# Nanobody design against formylmethanofuran dehydrogenase subunit G

The nanobody covered a patch of loops and helices on subunit G of formylmethanofuran dehydrogenase from Methanosarcinaceae. There, a loop of glycine and cysteine ran into a helix bearing serine and tyrosine, amid largely hydrophobic side chains. All structures and binding effects here were computed, and none was measured.

Target sequence: MVKADKKNKKIVQSEKCIGCGICYSVCPVNAKLMKKDDFDPETAELAIRIIDGVAIISDDVCIRCGACSKICPVESLTLVELETATA

Starting nanobody: QLQLVESGGGLVQAGGSLRLSCTASGSIIAGGWFRQGPGKEREFVASINVYNGITYYADSVKGRFTISRDNAKNTLYLQMNSLKSEDTAVYYCAAVEQPYEYYYEMHWGKGTRVTVSS

Folding the sequences together gives this model.
């Protein structure tokens, strides 16, 4: 079910990011991992990490739900549709 | 609807300290502080993840401000030390409520004024 909506979509990061970490906290993939008894923030397969003050999205782990883009206070993250290869 | 109540603002001399508090009426997953100085756009100050306590700070306040939480009281704190005149602003608490069925919304307090005099 989770990957049924993974089509030609991607979360993209702009230069506006301020490093506030709210996207890290709202990401449903991250939230699920943080509930595990063995959660380790350095080794867990998080979809969003804050690295050097910038949010970094792991495409392989991200479910493309758009929660982070919706909540971002500076609108740095956007859920975009990718062009198909026919173009 | 989630309510955020800020307190602790006031007038303080440069070099002084203040502690801001923000109490939420319900469970939050993340929160923080933003500020708006005279004639400026609102800027990020600090944030904290409620589950793991990881914090983030704007460069302008690193080493001087500390954000913390008391999960039992649904309260965030901002300890502001070594205050400067450029810290003068209205400070807004912001938080994201524990979502139900992926409904995310950012809530904002009404703000508390901090004035740093020299």
């Amino acid at each position: 079910m989770v990957k049924a909506d993974k089509k030609n979509k991607k979360i993209v990061q702009s230069e506006k990011c301020i490093g506030c970490g709210i996207c890290y906290s709202v990401c449903p993939v991250n939230a699920k991992l943080m509930k595990k008894d063995d959660f380790d923030p350095e080794t867990a397969e998080l979809a969003i990490r804050i690295i050097d003050g910038v949010a970094i999205i792991s495409d392989d782990v991200c479910i493309r739900c758009g929660a982070c883009s919706k909540i971002c206070p500076v609108e740095s993250l956007t859920l975009v549709e990718l062009e198909t290869a026919t173009a | 609807q989630l309510q955020l109540v800020e307190s602790g603002g006031g007038l303080v001399q440069a070099g002084g300290s203040l502690r801001l508090s923000c109490t939420a009426s319900g469970s939050i997953i993340a929160g923080g502080w933003f500020r708006q100085g005279p004639g400026k756009e609102r800027e990020f100050v600090a944030s904290i993840n409620v589950y793991n306590g990881i914090t983030y700070y704007a460069d302008s306040v690193k080493g001087r401000f500390t954000i913390s939480r008391d999960n039992a009281k649904n309260t965030l704190y901002l300890q502001m030390n070594s205050l400067k005149s450029e810290d003068t602003a209205v400070y807004y608490c912001a938080a994201v409520e524990q979502p139900y069925e992926y409904y995310y919304e950012m809530h904002w307090g009404k703000g508390t004024r901090v004035t740093v005099s020299s």

Numbering is sequential along each chain and follows no antibody scheme. Each variant was made from, and compared with, the baseline, meaning the best design up to that point. Substitutions were always in the binder.

1. With lysine in place of Asn49 and asparagine in place of Tyr56, predicted binding was far worse. Asn49 had hydrogen-bonded to target Ser25, while Tyr56 had rested against target Cys20, Gly21 and Ile50. The variant could not be placed reliably, and losing either the polar contact or the aromatic surface could have been responsible.

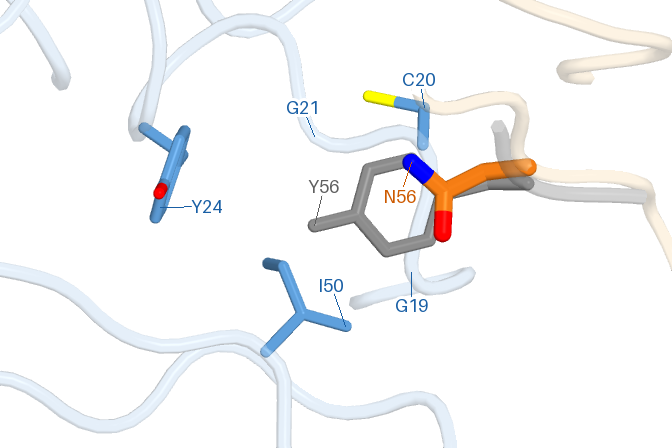
Asparagine (orange) in place of Tyr56 (gray), with target residues including Cys20, Gly21 and Ile50 in blue. Only one of the repeated predictions is pictured each time, with dashes for its possible hydrogen bonds; the description keeps to bonds found in a majority of the models.

2. As I read the prediction, aspartate in place of both Asn49 and Val96 was a large loss for binding. No dependable pose emerged. Asn49 had bonded to target Ser25 and Val96 had touched target Val26 and Ile71, so I suspect a cost for burying negative charge at either site.

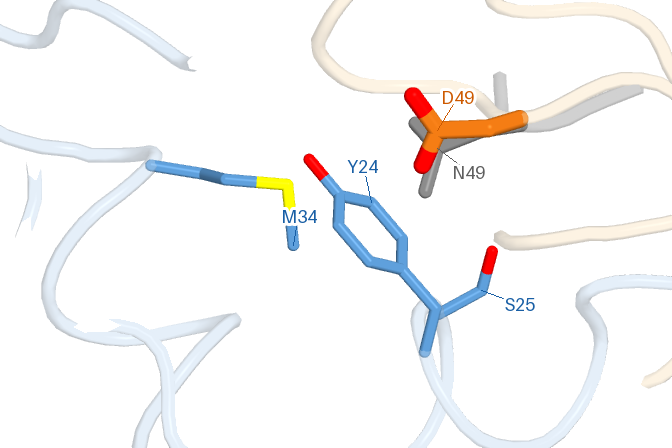
Aspartate in place of Asn49, overlaid on the baseline pose near target Tyr24, Ser25 and Met34.

3. With tryptophan in place of Tyr102, the binder was predicted to grip about as well as before. Both rings lay against target Pro28, and the larger one found no additional partner. Tyrosine stayed.

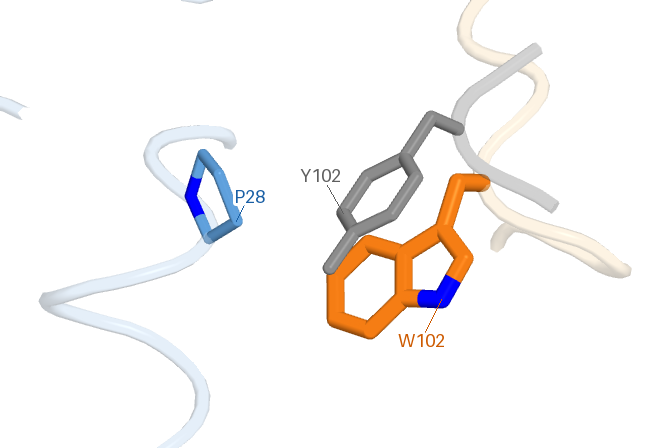
Tryptophan in place of Tyr102, beside target Pro28.

4. Under three substitutions, histidine in place of Ala30, leucine in place of Ser47 and aspartate in place of Glu105, modelled binding was far worse. Ala30 and Glu105 had only grazed target Ser25 and Ile71, respectively, whereas Ser47 had hydrogen-bonded to the backbone of target Cys20. A leucine side chain cannot make that bond, although the variant gave no trustworthy structure in which to check this explanation.

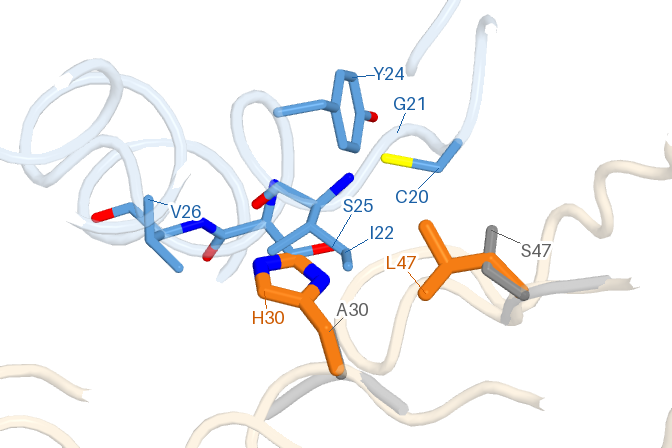
Leucine in place of Ser47 and histidine in place of Ala30, overlaid on the baseline pose near target Cys20 and Ser25.

5. To my eye, aspartate in place of both Tyr51 and Tyr102, with arginine in place of Tyr104, was a non-event for predicted binding. Position 51 traded packing against target Met34 for a salt bridge to target Lys35, and Asp102 let go of target Pro28. Arg104 merely brushed target Ile71, giving up the tyrosine's contacts with target Val26 and Ala67. The salt bridge may have offset those losses.

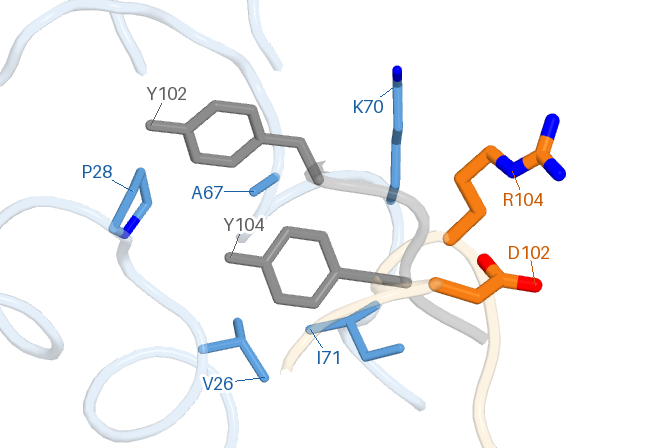
Arginine in place of Tyr104 and aspartate in place of Tyr102, near target Val26, Pro28 and Ile71.

6. With phenylalanine in place of Asn49, asparagine in place of Ile54 and leucine in place of Met106, the computed grip was much weaker. Ile54 had skimmed target Tyr24 and Pro41, and Met106 had leaned on target Ile22 and Ile71. The new pose was uncertain, but phenylalanine could not have kept the hydrogen bond from Asn49 to target Ser25, making it my main suspect.

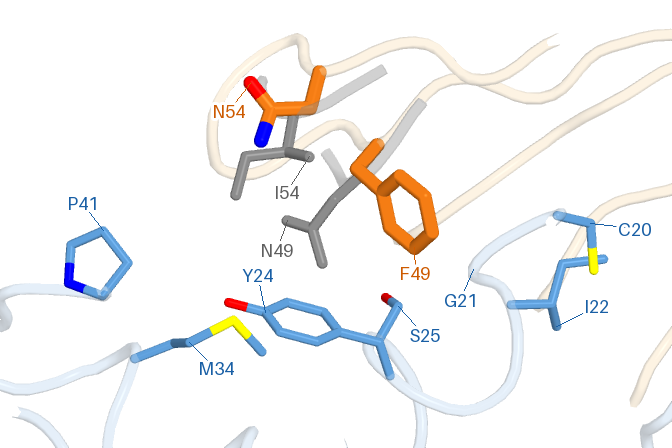
Phenylalanine in place of Asn49 and asparagine in place of Ile54, near target Tyr24, Ser25 and Pro41.

7. With valine in place of Asn49, arginine in place of Tyr56 and glycine in place of Tyr104, expected binding was far worse. This removed the partner of target Ser25, the ring over target Gly21 and Ile50, and the ring against target Val26 and Ala67. No convincing complex remained, and the three effects could not be separated.

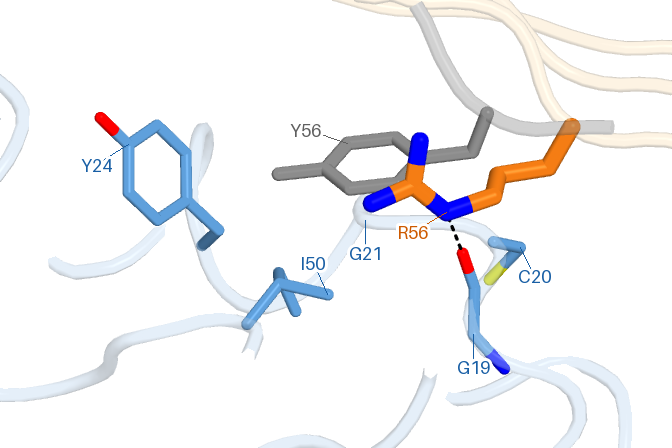
Arginine in place of Tyr56, near target Cys20, Gly21 and Ile50.

8. The way I saw it, phenylalanine in place of Tyr104 made no real difference to predicted binding. The ring still met target Val26 and Ala67, but the hydrogen bond to the Val26 backbone was gone. That bond apparently contributed little, perhaps because a hydroxyl must give up bonds to water to form it.

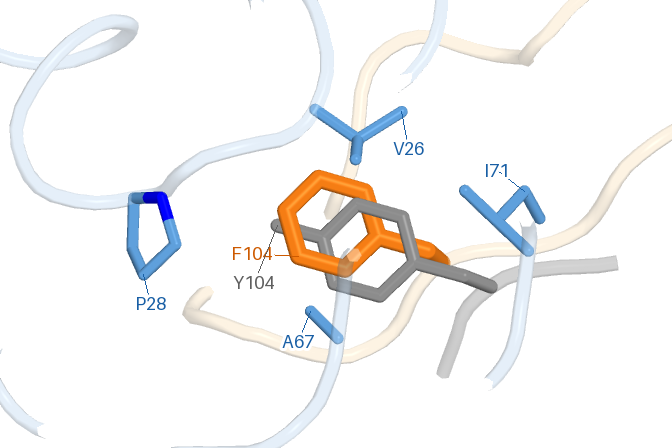
Phenylalanine in place of Tyr104, near target Val26 and Ala67.

9. With leucine in place of Ile54 and phenylalanine in place of both Tyr56 and Tyr104, the modelled grip was about the same. Leu54 settled more closely against target Tyr24, Phe56 kept the contacts with target Cys20, Gly21 and Ile50, and Phe104 again lost only its hydrogen bond. Both hydroxyls seemed dispensable, but the baseline stood.

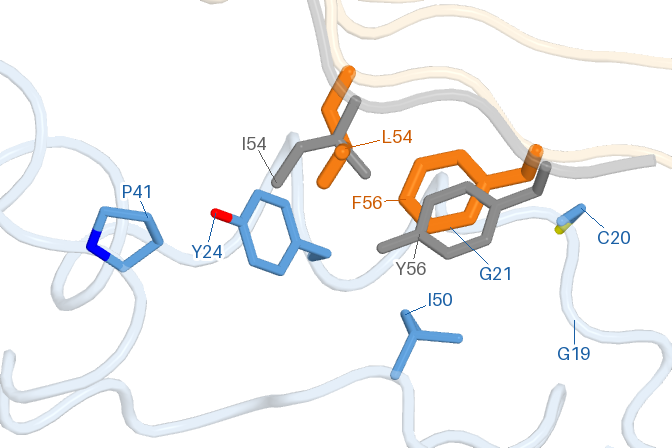
Phenylalanine in place of Tyr56 and leucine in place of Ile54, near target Gly21, Tyr24 and Ile50.

10. Under valine in place of Ser47 and glycine in place of Asn52, predicted binding was worse. The original side chains had hydrogen-bonded to the target's Cys20 backbone and Tyr24, respectively. Neither replacement had a polar side chain to offer, which may explain why no clear binding mode emerged.

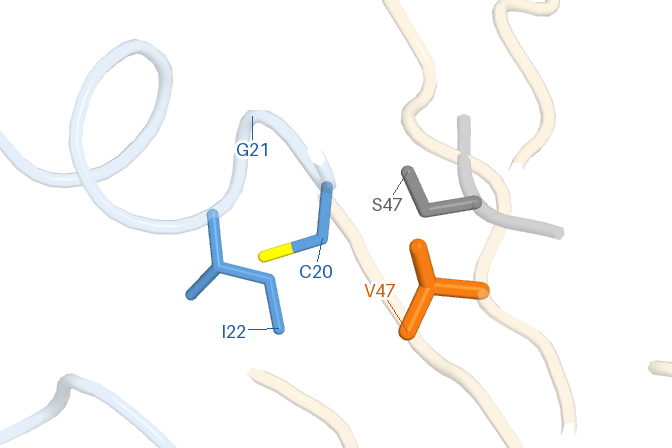
Valine in place of Ser47, near target Cys20, Gly21 and Ile22.

11. I read isoleucine in place of Tyr56, glycine in place of Val96 and asparagine in place of Tyr104 as a large predicted loss. The old residues had together covered target Cys20, Gly21, Val26, Ile50, Ala67 and Ile71. The variant's placement was unreliable, plausibly because so much nonpolar surface went at once.

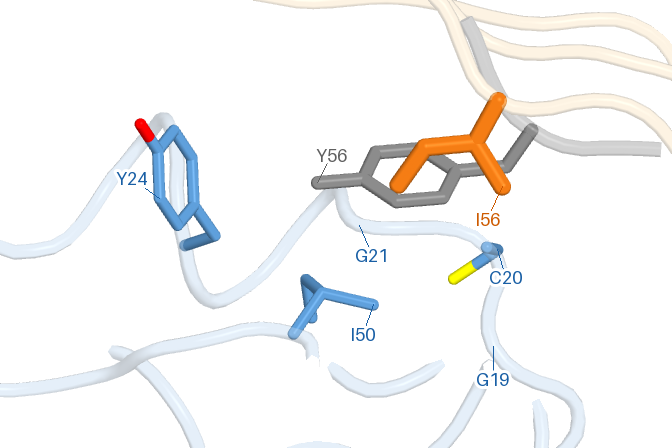
Isoleucine in place of Tyr56, near target Cys20, Gly21 and Ile50.

12. With tryptophan in place of Ile29 and leucine in place of Asn52, the binder was expected to hold on about as well. Position 29 left target Val26 for Ser25, Ala31 and Lys35, hydrogen-bonding to the Ser25 backbone. Leu52 exchanged a hydrogen bond to target Tyr24 for packing against target Tyr24, Met34 and Phe39, and binder Tyr102 reached target Ile63 and Cys65. The contacts did not explain why this brought no gain.

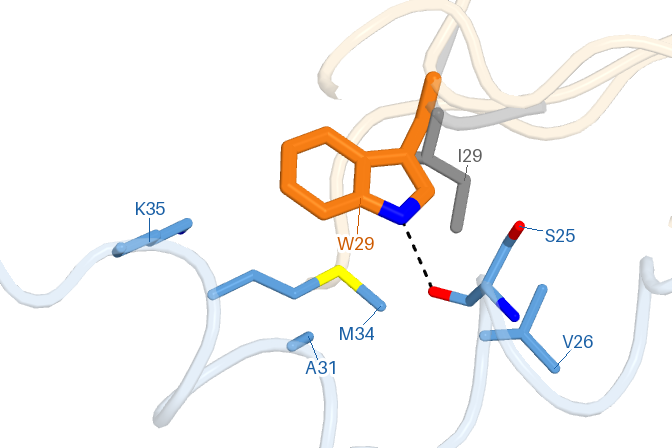
Tryptophan in place of Ile29, near target Ser25, Val26, Ala31 and Lys35.

13. With tyrosine in place of Ala30, valine in place of Ile54 and leucine in place of Pro99, computed binding was better, and this became the baseline. Where alanine had hardly reached target Ser25, Tyr30 lay across target Cys20, Gly21, Ile22 and Ser25 and hydrogen-bonded to the Cys20 backbone. Val54 closed on target Tyr24, while position 99 still made no lasting contact. Binder Ile29 gained target Ser25, but binder Tyr51, Tyr56 and Val96 lost target Met34, Cys20 and Val26, respectively. Tyr30 looked like a useful filling of empty space, though no variant isolated it.

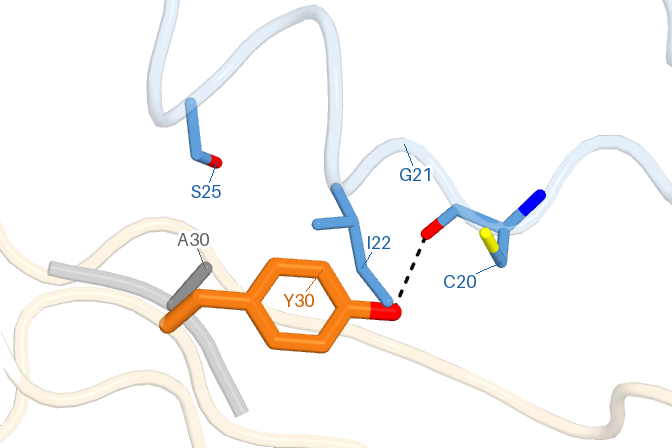
Tyrosine in place of Ala30, near target Cys20, Gly21, Ile22 and Ser25.

14. In my reading, isoleucine in place of Val96 was a non-event for modelled binding. It kept target Ile22 and added target Ile71, but binder Ile29 came away from target Ser25 and Val26. The changes may have cancelled, and valine stayed.

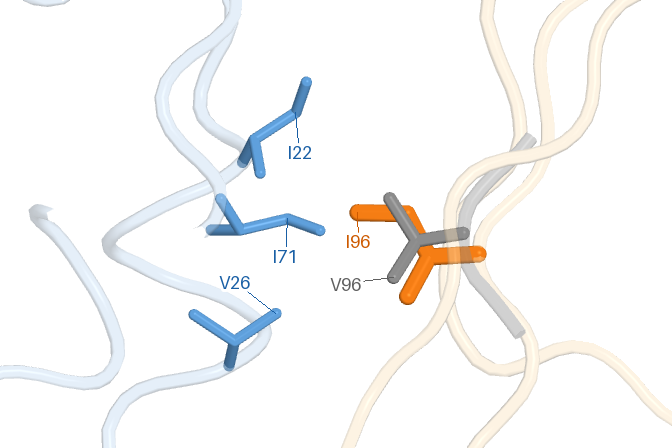
Isoleucine in place of Val96, near target Ile22, Val26 and Ile71.

15. With leucine in place of both Ser47 and Asn49, the predicted grip was far weaker. Neither side chain could supply the former hydrogen bonds to the target's Cys20 backbone and Ser25, and no credible pose was found. I inferred that this spot needed compact polar partners.

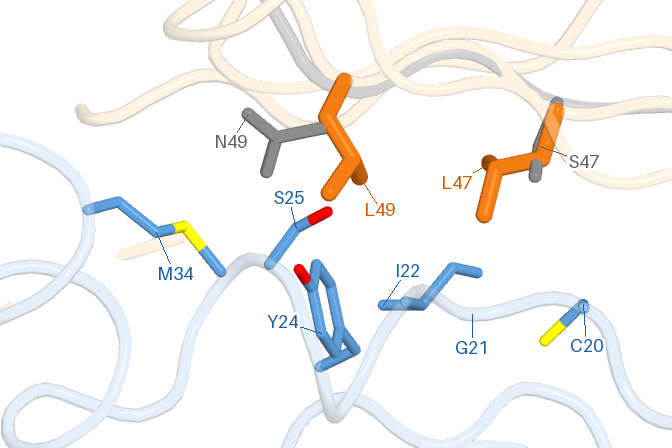
Leucine in place of Ser47 and Asn49, overlaid on the baseline pose near target Cys20 and Ser25.

16. Under valine in place of Ile29 and threonine in place of Asn52, expected binding was essentially unaffected. The shorter Val29 lost target Val26 and only grazed Ser25. Thr52 dropped the hydrogen bond to target Tyr24, kept target Met34 and added Phe39, suggesting some latitude at both binder positions.

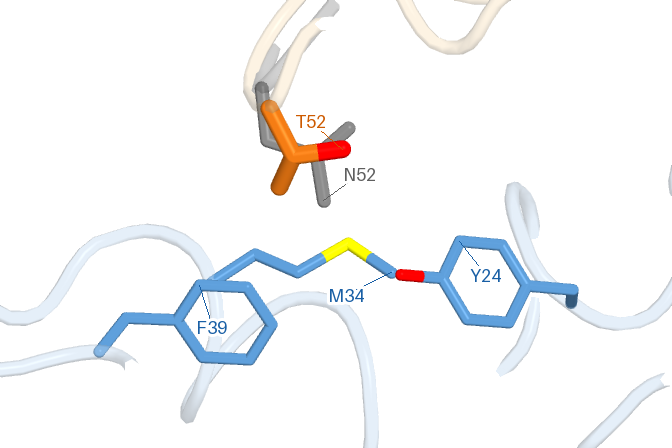
Threonine in place of Asn52, near target Tyr24, Met34 and Phe39.

17. As I saw it, phenylalanine in place of Tyr56 with leucine in place of Met106 was a gain for predicted binding, and both entered the baseline. Position 56 still covered target Gly21, Tyr24 and Ile50, and position 106 still met target Ile22 and Ile71, so the contacts offered no explanation. Easier burial of a ring without its hydroxyl, or leucine's lower flexibility, might have helped.

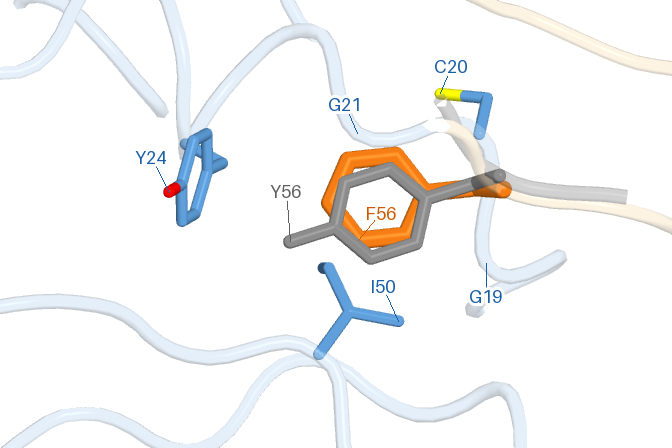
Phenylalanine in place of Tyr56, near target Gly21, Tyr24 and Ile50.

18. With threonine in place of Ile29, tyrosine in place of Ser47 and glutamine in place of Tyr51, the computed grip was much worse, and the binder sat differently. Positions 29 and 51 lost target Val26 and Lys35, respectively. Tyr47 lacked serine's bond to the target's Cys20 backbone and just brushed target Pro73. Its ring may have been too large for the original arrangement.

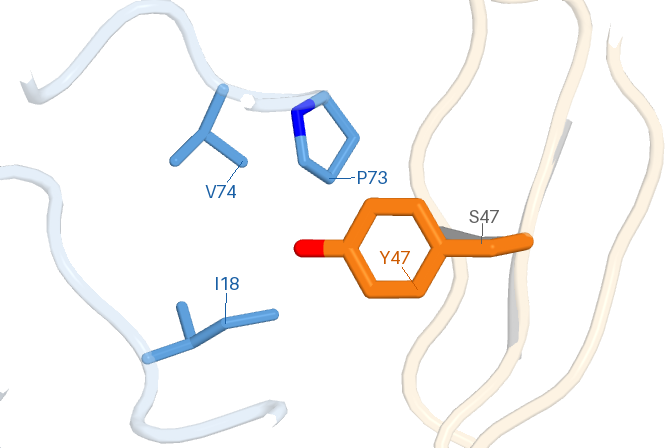
Tyrosine in place of Ser47, with the baseline binder overlaid on the variant's pose near target Ile18, Pro73 and Val74.

19. With valine in place of Asn52, predicted binding was better, and the substitution was kept. Valine retained the contacts with target Met34 and Phe39 while giving up the hydrogen bond to target Tyr24. A compact nonpolar side chain probably suited those hydrophobic neighbours. Leucine and threonine had brought no gain here, but each had come with a change at Ile29 on an earlier baseline.

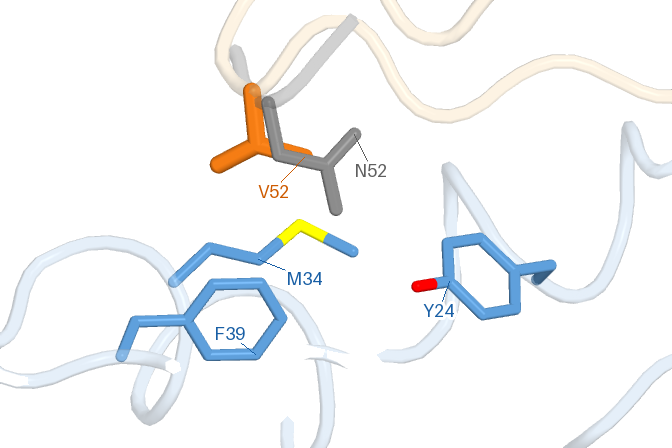
Valine in place of Asn52, near target Tyr24, Met34 and Phe39.

Variant 19 was the best design, carrying Tyr30, Val52, Val54, Phe56, Leu99 and Leu106 as its substitutions. It was predicted to bind far better than the start, although confidence in its modelled interface was only moderate.

Final nanobody: QLQLVESGGGLVQAGGSLRLSCTASGSIIYGGWFRQGPGKEREFVASINVYVGVTFYADSVKGRFTISRDNAKNTLYLQMNSLKSEDTAVYYCAAVEQLYEYYYELHWGKGTRVTVSS

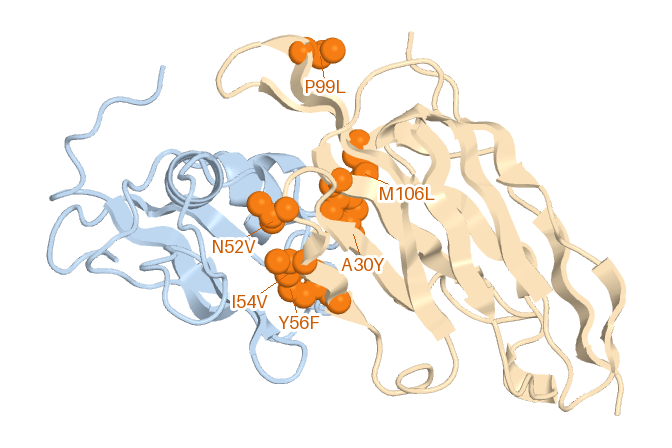
The final complex, with the target pale blue, the binder pale orange and the substituted side chains as orange spheres.

The predictions favored a binder with a polar centre and hydrophobic surroundings. At the centre, binder Ser47 and Tyr30 hydrogen-bonded to the target's Cys20 backbone, and binder Asn49 to target Ser25. Around them, the preferred arrangement had aromatic Phe56 over target Gly21, Tyr24 and Ile50, compact Val52 against target Met34 and Phe39, Val54 beside target Tyr24 and Pro41, and aliphatic Val96 and Leu106 on target Ile22 and Ile71. Binder Phe44, never varied, covered target Ile18 through Cys20. Binder positions 29, 51, 102 and 104 accepted quite different side chains.

The predictions argued against replacing binder Ser47 or Asn49, removing the ring at position 56, or putting aspartate or glycine at position 96. Every variant that did so fared worse, though each carried several substitutions. Overall, they favored keeping the central hydrogen bonds and packing nonpolar side chains around them, while the bonds to target Tyr24 and Val26 appeared expendable.